# Mutating a minibinder against an antibiotic biosynthesis monooxygenase

The binder covered a mostly helical surface of an antibiotic biosynthesis monooxygenase from Sphingomonadales. Glycines and alanines left this surface low in relief, a tryptophan and two leucines offered hydrophobic footholds, and a strand ran along one edge. All structures and changes in binding described here were predicted by computation, and none was measured.

Target sequence: MAKIVISAQIDLDPAKRDEALRTAQPWIDGALSQPGCIHYDWSADLNNPSRVNVFEEWESEESLAAHFAGPQYAGMLGHIGQSGLIGAVSRKYRVDAEGPVYGDDGKPTEKFG

Starting binder, 63 residues: SEEQLRQVELMAIQAARYAAMLKDILENEPDKLSEEEKKLYIYITKSLLAGVKSMLKTLERAQ

The two are predicted to dock like this:
């Protein structure tokens, strides 16, 4: 069963971005509590005051589908829609390999396994 | 923009889905959701519709 990783960028009105993220915490906590949610990170981009960077990791397509069908996804969608949403771009990746960036010797490696 | 229109459509579809679920549950399985869950679903539906309204205002201003 392959994990799914999501990388997304959401642009909000820069006057609203920080408050929108602060008040999004209940939806973030809710998503983290859903079965199969490994990571669910929404963070302010330090270099772009409109930008929210989103990183998600799900155990499977099935767990991601349940998230999309569930109330935490819908609640967050309504929340950002009311927060000066300008646009969003996202990608998902099916993980076929994963491993640490640093091996047991402490050195970085681009290889898996 | 096309992305803004896509977001409007997405929110509207989700609002309709939640309204349809509420109608079906309240008519056919009224005890399926707790009172708290019913309030949450109503809140989400309202929130999605408010998001649609908010983004449509943004699109009007971009004209």
């Amino acid at each position: 069963m392959a994990k799914i990783v999501i990388s997304a960028q959401i642009d909000l009105d820069p006057a609203k971005r920080d408050e929108a993220l602060r008040t999004a915490q209940p939806w973030i906590d809710g998503a983290l509590s859903q079965p199969g949610c490994i990571h669910y990170d929404w963070s302010a981009d330090l270099n772009n005051p409109s930008r929210v960077n989103v990183f998600e990791e799900w155990e499977s397509e099935e767990s991601l589908a349940a998230h999309f069908a569930g109330p935490q996804y819908a609640g967050m969608l309504g929340h950002i829609g009311q927060s000066g949403l300008i646009g969003a771009v996202s990608r998902k990746y099916r993980v076929d390999a994963e491993g640490p960036v640093y091996g047991d010797d402490g050195k970085p490696t681009e290889k898996f396994g | 923009s096309e992305e803004q229109l896509r977001q409007v459509e997405l929110m509207a579809i989700q609002a309709a889905r939640y309204a349809a679920m509420l109608k079906d549950i309240l008519e056919n399985e009224p005890d399926k959701l707790s009172e708290e869950e019913k309030k949450l679903y109503i809140y989400i539906t309202k929130s999605l519709l408010a998001g649609v309204k908010s983004m449509l205002k943004t699109l009007e201003r971009a004209q």

At the start, the binder's first helix reached from the target's Ala69 past Leu77 to the strand at Ala88. Its second helix lay against the target's Trp27, Pro71, Gly78, Gln82 and Leu85. Each mutant was made from the running best and compared with it. Mutations always refer to the binder.

## Mutant 1: L48F

L48F sharply reduced predicted binding. Leu48, in the second helix, had rested on the target's Leu77 and Gly78, but with phenylalanine the binder could not be placed with confidence. A glycine lets a partner helix come very close, so there was probably no room for a rigid ring. Leu48 stayed.

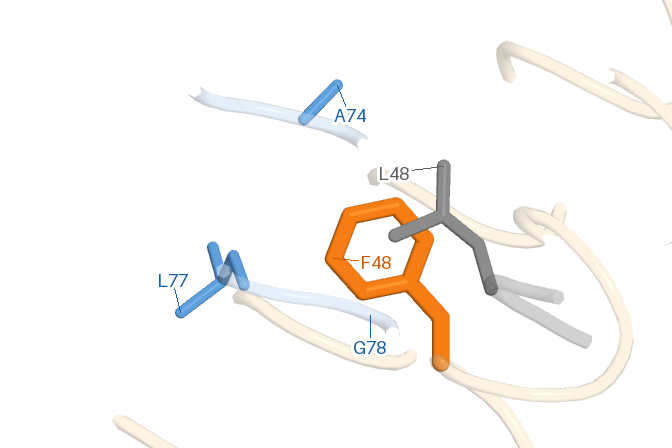
L48F beside the target's Ala74, Leu77 and Gly78, with the old side chain gray, the new one orange and target residues blue. Only one of the repeated predictions is pictured each time, with dashes for its possible hydrogen bonds; a bond that most other predictions lack is treated as absent in the text.

## Mutant 2: I44V

With I44V, predicted binding improved. Ile44, in the second helix, had touched the target's Trp27, Pro71 and Ala74. Valine, shorter by one carbon, traded Pro71 for Gly75, and the binder shifted. In the first helix, Glu3 lost its backbone hydrogen bond to the target's Ala88, while Gln4 gained a bond to the target's Asp11. The smaller side chain may have let the helices settle more comfortably. This became the running best.

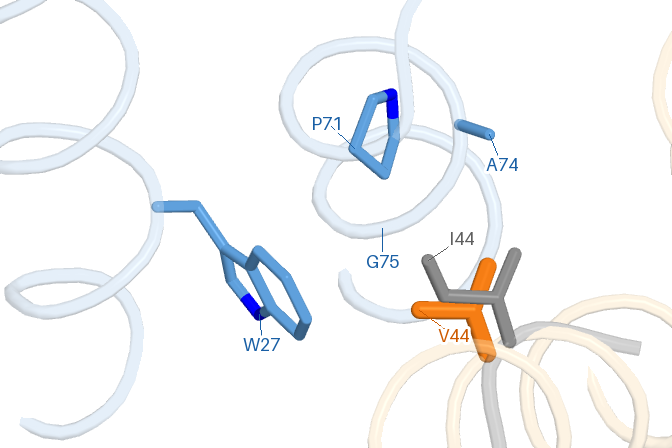
I44V with the target's Trp27, Pro71, Ala74 and Gly75.

## Mutant 3: L10V and M11F

The first-helix pair L10V and M11F ranked far lower. Position 10 had no steady target contact before or after. Phe11 kept methionine's contacts with the target's Leu77 and Leu85 and added Gly81, but the bond from the binder's Gln4 to the target's Asp11 disappeared. The ring may have fitted less well than a flexible chain, although valine, a weaker helix former than leucine, could share the blame. Neither was kept.

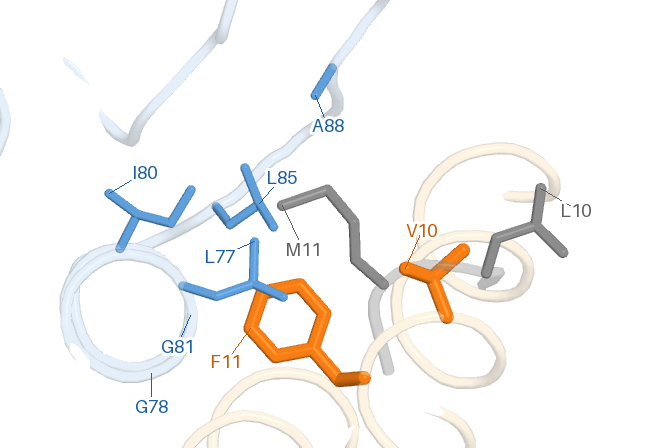
M11F and L10V near the target's Leu77, Gly81, Leu85 and Ala88.

## Mutant 4: M55K

M55K was computed to be strongly unfavorable and was dropped. Met55, late in the second helix, had covered the target's Gly81 and Leu85. Lysine instead formed a hydrogen bond to the Leu85 backbone, and the binder moved, losing the contacts of Gln4 while gaining others farther along the first helix. The new bonds apparently could not repay the loss of hydrophobic packing.

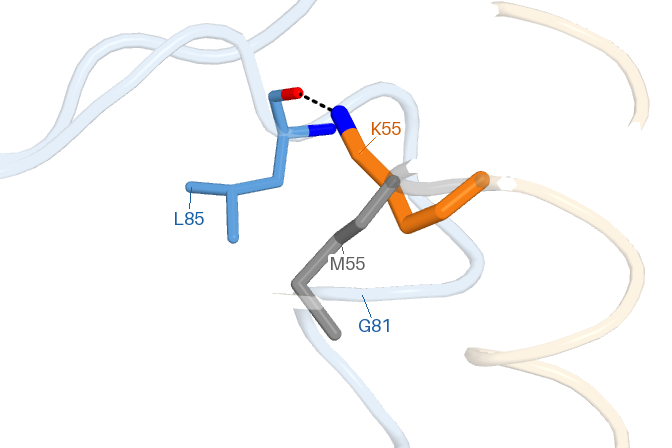
M55K beside the target's Gly81 and Leu85.

## Mutant 5: M11L and Y43L

Combining M11L with Y43L reduced predicted binding. Met11 had spanned the target's Leu77 and Leu85, whereas leucine reached only Leu77. In the second helix, Leu43 met the target's Trp27 just as tyrosine had. The shorter reach at position 11 was a plausible cause, but the two mutations were not separated. The running best stood.

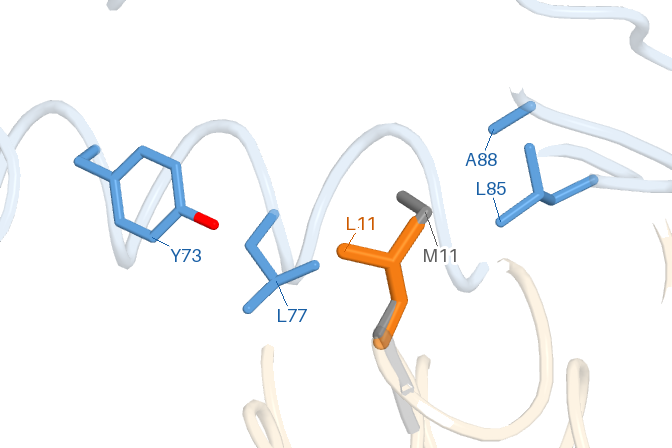
M11L among the target's Tyr73, Leu77, Leu85 and Ala88.

## Mutant 6: Q7E and L22Y

Q7E together with L22Y made the design more likely to bind, by the model. Gln7 had only leaned on the target's Ala88. Glutamate also touched Val89 and formed hydrogen bonds to the backbone and side chain of Ser90, a good use of a carboxylate's two accepting oxygens. The binder's Glu3 gained a salt bridge with the target's Arg91.

At the other end of the first helix, Leu22 had lacked a steady partner, while the longer tyrosine lay against the target's Pro71 and Ala74. Either end could have supplied the gain, and both mutations entered the running best.

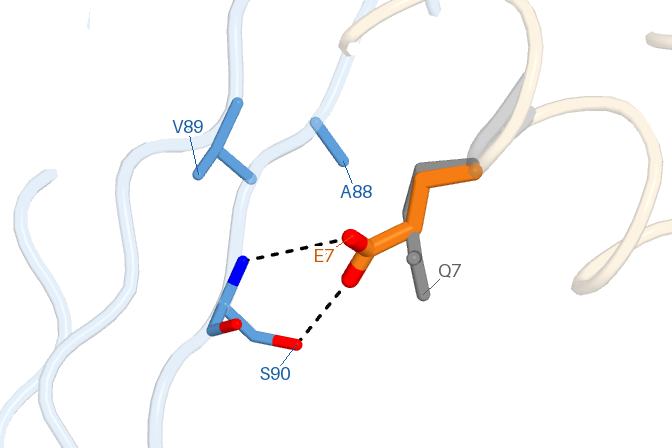
Q7E alongside the target's Ala88, Val89 and Ser90.

## Mutant 7: S54L

S54L left predicted binding essentially unchanged. Ser54, in the second helix, had donated a hydrogen bond to the target's Gly81 backbone. Leucine instead rested against Gln82, and the binder's Thr58 lost contact with the target's Ile86. The new packing seemed roughly to offset these losses, and serine was retained.

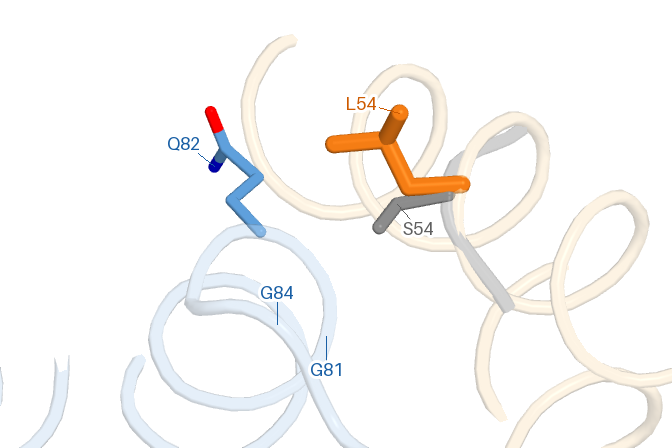
S54L near the target's Gly81, Gln82 and Gly84.

## Mutant 8: L40A

The L40A mutant ranked lower. Leu40, early in the second helix, had touched the target's Trp27 and Pro71, and alanine held neither. The binder's Tyr22 and Tyr41 also lost Pro71, suggesting that leucine supported a small hydrophobic cluster around the proline. Leu40 remained.

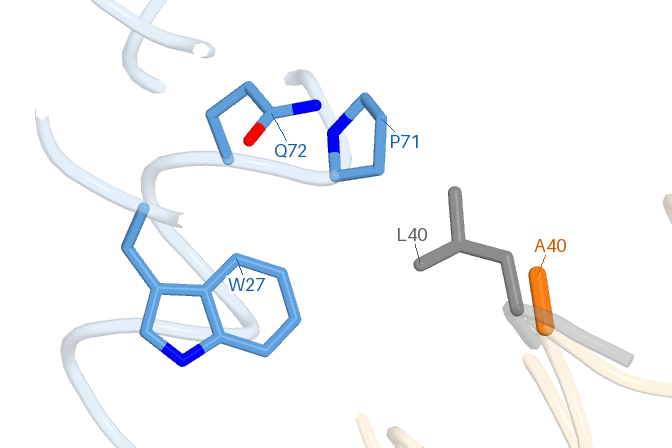
L40A with the target's Trp27, Pro71 and Gln72.

## Mutant 9: Y41H

Predicted binding hardly moved with Y41H. Tyr41 had lain against the target's Pro71, but the smaller, more polar histidine found no steady partner, and the binder's Tyr22 again lost the proline. These contacts therefore seemed dispensable, pointing to Leu40's own packing as the costlier loss in the previous mutant. Histidine was not adopted.

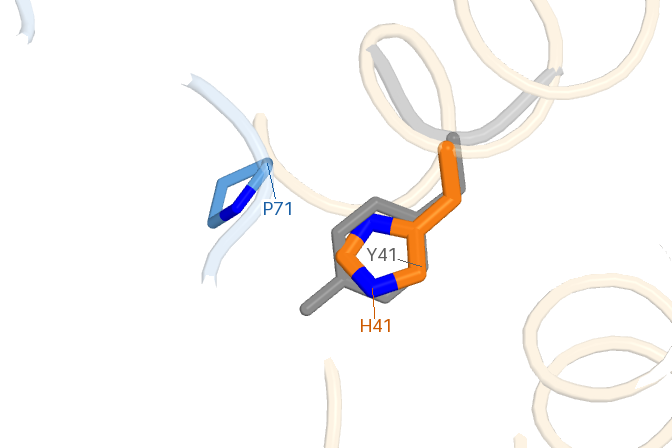
Y41H next to the target's Pro71.

## Mutant 10: S47L and L48F

S47L with L48F was computed to be highly unfavorable. Ser47, midway along the second helix, had hydrogen-bonded to the target's Gln82, whereas leucine simply lay over Gly78, His79 and Gln82. Phe48 lost leucine's contacts with the target's Ala74 and Leu77. Because L48F had been damaging alone, it was the likelier cause, and the effect of S47L stayed uncertain. Both were discarded.

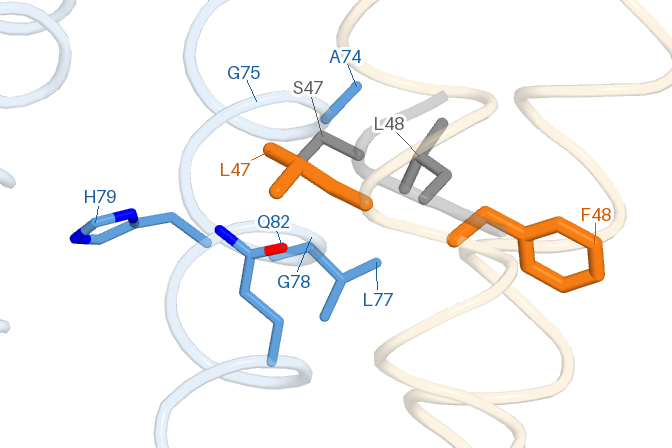
S47L and L48F facing the target's Ala74, Leu77, Gly78, His79 and Gln82.

## Mutant 11: M11I and L48K

M11I and L48K made the design far less likely to bind, by the model. Met11 and Leu48 had both touched the target's Leu77, one from each helix, and the mutant yielded no reliable arrangement of the complex. A branched residue at 11 and a long, charged one at 48 might each have disturbed this hydrophobic center. Neither was carried forward.

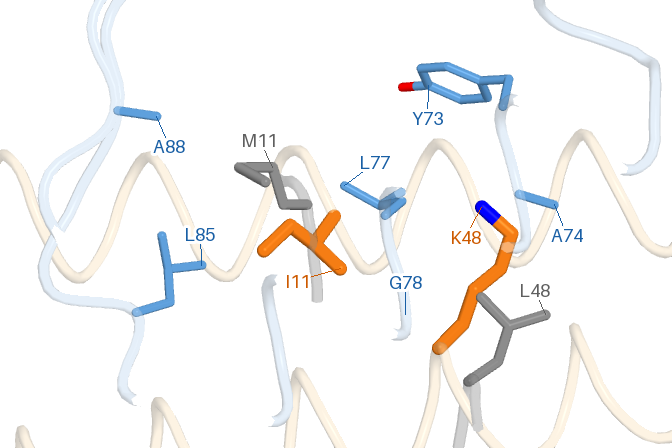
L48K and M11I around the target's Ala74, Leu77, Gly78 and Leu85.

## Mutant 12: Y22F and L48M

Predicted binding fell with Y22F and L48M. Phe22 still touched the target's Pro71 and Ala74, and Met48 still touched Ala74 and Leu77, though the binder's Tyr18 lost Leu77. The contacts did little to show whether the missing hydroxyl or the longer chain was responsible. The running best was unchanged.

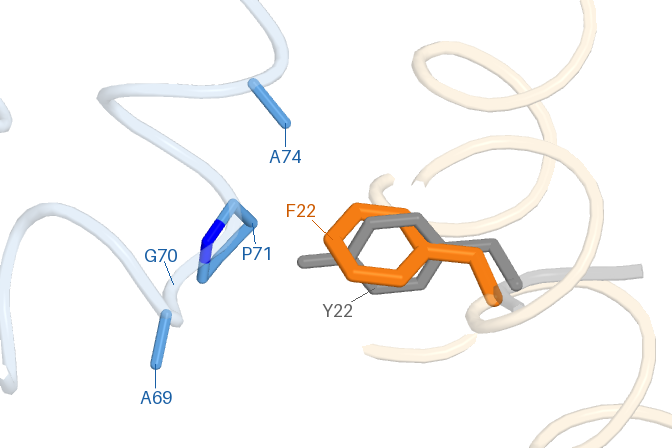
Y22F near the target's Ala69, Gly70, Pro71 and Ala74.

## Mutant 13: L5F and M55S

The mutant carrying L5F and M55S ranked much lower and was set aside. Position 5, early in the first helix, only grazed the target's Ile86 with either residue. Ser55 scarcely reached the target's Gly81 and Leu85, which methionine had covered. Together with M55K, this suggested a need for hydrophobic bulk at 55, although L5F was never tested alone.

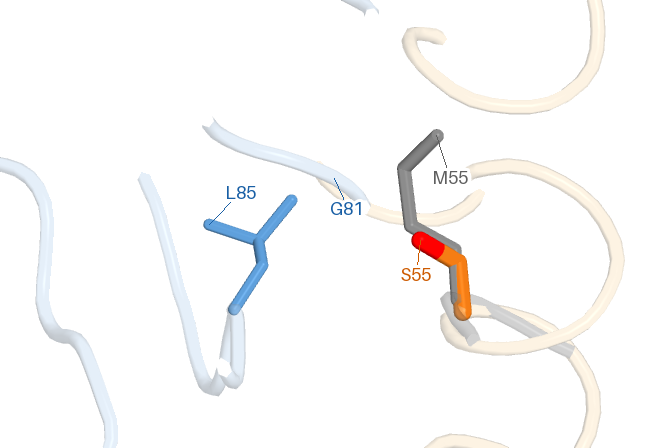
M55S opposite the target's Gly81 and Leu85.

## Mutant 14: Y22S and G51S

Y22S paired with G51S lowered predicted binding. Ser22 gave up tyrosine's contacts with the target's Pro71 and Ala74. In the second helix, Gly51 had only brushed the target, while serine pressed on Gly78 and Gly81, and the binder's Ala50 lost the target's Gln82. Losing the ring, crowding the helices, or both could explain the result. Neither mutation was kept.

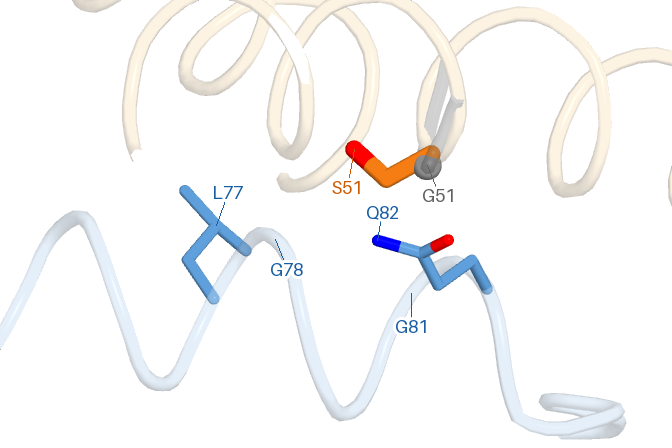
G51S with the target's Leu77, Gly78, Gly81 and Gln82.

## Mutant 15: M11V

By itself, M11V was computed to be unfavorable. Valine kept the target's Leu85 but lost Leu77. Despite some new contacts elsewhere, the binder's Glu3 lost its salt bridge with the target's Arg91, and Glu7 its bond to the Ser90 backbone. Methionine stayed, its long, unbranched chain seemingly best able to bridge both leucines without strain.

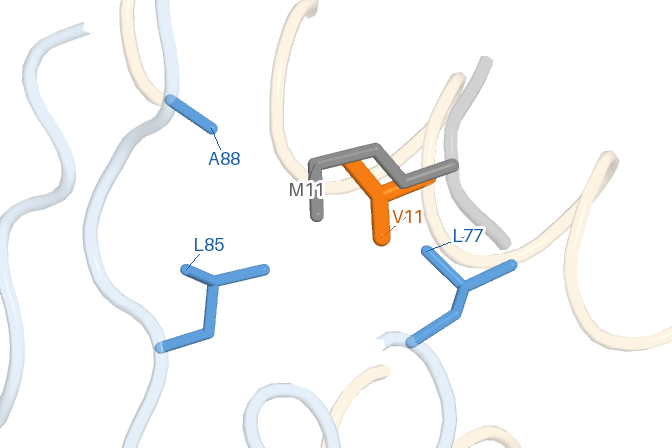
M11V near the target's Leu77, Leu85 and Ala88.

## Mutant 16: Y22A and L48F

Y22A with L48F greatly reduced predicted binding. Ala22 no longer reached the target's Pro71 and Ala74, and Phe48 had no steady hold on Ala74 or Leu77. The binder's Val44 also lost the target's Gly75, as in the earlier double mutant with Phe48. This was consistent with the ring propping the helices apart, though Y22A may have added to the cost. The pair was dropped.

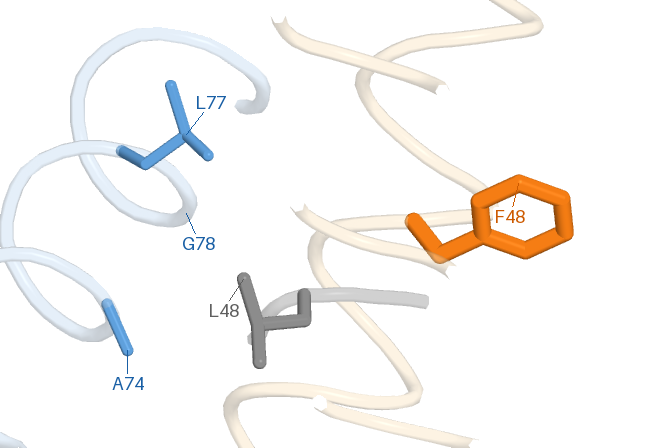
L48F opposite the target's Ala74, Leu77 and Gly78.

## Mutant 17: Y43V and L48S

The combination of Y43V and L48S ranked higher. Val43 preserved tyrosine's contact with the target's Trp27, while Ser48 gave up leucine's packing and only skimmed Ala74 and Gly78. The binder's Ser47 lost its backbone bond to the target's Gln82, but Tyr22 and Ser47 gained hydrogen bonds to the target backbone at Ala69 and Gly75 respectively, and Val44 reached Pro71.

Less bulk may have allowed a closer approach, which would fit the lower ranks of mutants with phenylalanine, lysine or methionine at 48. Neither mutation was isolated, and both joined the running best.

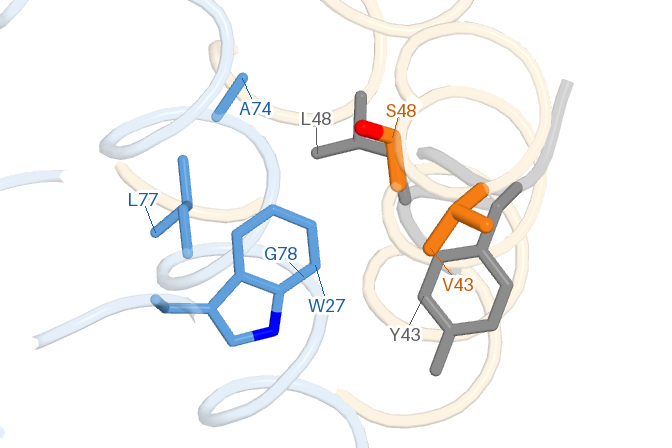
L48S and Y43V with the target's Trp27, Ala74, Leu77 and Gly78.

## Mutant 18: Y18F and L40A

Y18F and L40A left the design less likely to bind, by the model. In the first helix, Phe18 kept tyrosine's packing on the target's Tyr73, Ala74 and Leu77, but could not bond to the Phe68 backbone. Ala40 again lost the target's Trp27 and Pro71, and the binder's Tyr22 lost its backbone partners, Ala69 and Gly70. L40A had been unfavorable alone, so the hydroxyl's contribution remained unclear. Neither mutation was retained.

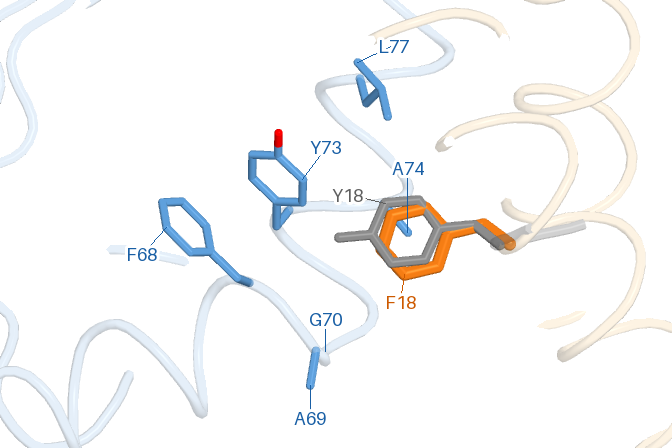
Y18F beside the target's Phe68, Tyr73, Ala74 and Leu77.

## Mutant 19: Y18N and S47K

With Y18N and S47K, predicted binding stayed about level. Asn18 kept only the target's Ala74 among tyrosine's partners. Ser47 had bonded to Gln82 and the backbone of Gly75 and His79, whereas lysine stretched over Gly78 and bonded to His79 and Gln82. A gain at 47 may have masked a loss at 18, or both positions may have been tolerant. The running best was kept.

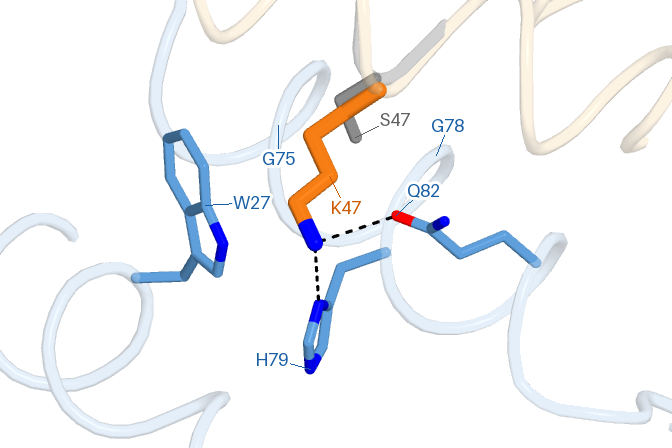
S47K among the target's Trp27, Gly75, Gly78, His79 and Gln82.

## The resulting design

The overall best was mutant 17, carrying Q7E, L22Y, Y43V, I44V and L48S. It ranked far higher than the starting binder, and its interface was predicted with confidence.

Final sequence: SEEQLREVELMAIQAARYAAMYKDILENEPDKLSEEEKKLYIVVTKSSLAGVKSMLKTLERAQ

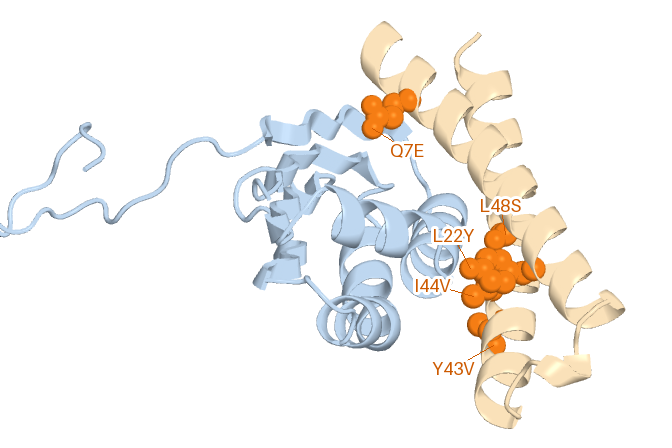
The final complex, with the target pale blue, the binder pale orange and side chains that differ from the start as orange spheres.

## What the predictions favor on this target

The predictions favored small side chains facing the target's Ala74, Gly75 and Gly78: valine at binder position 44 and, alongside Val43, serine at 48. Around that close fit they favored hydrophobic reach, with Met11 bridging the target's Leu77 and Leu85, Met55 covering Gly81 and Leu85, and Leu40 meeting Trp27 and Pro71.

At the ends of the interface, the preferred pair was Glu7, accepting hydrogen bonds from the target's Ser90, and Tyr22, resting on Pro71 and bonding to the nearby backbone. Binder positions 41 and 54 each tolerated a substitution, and 18 and 47 tolerated a joint one.

The predictions argued most clearly against phenylalanine at 48, lysine at 55, and shortening Met11 or Leu40. Added contacts did not reliably improve predicted binding; what this surface appeared to reward was a side chain sized for the space available.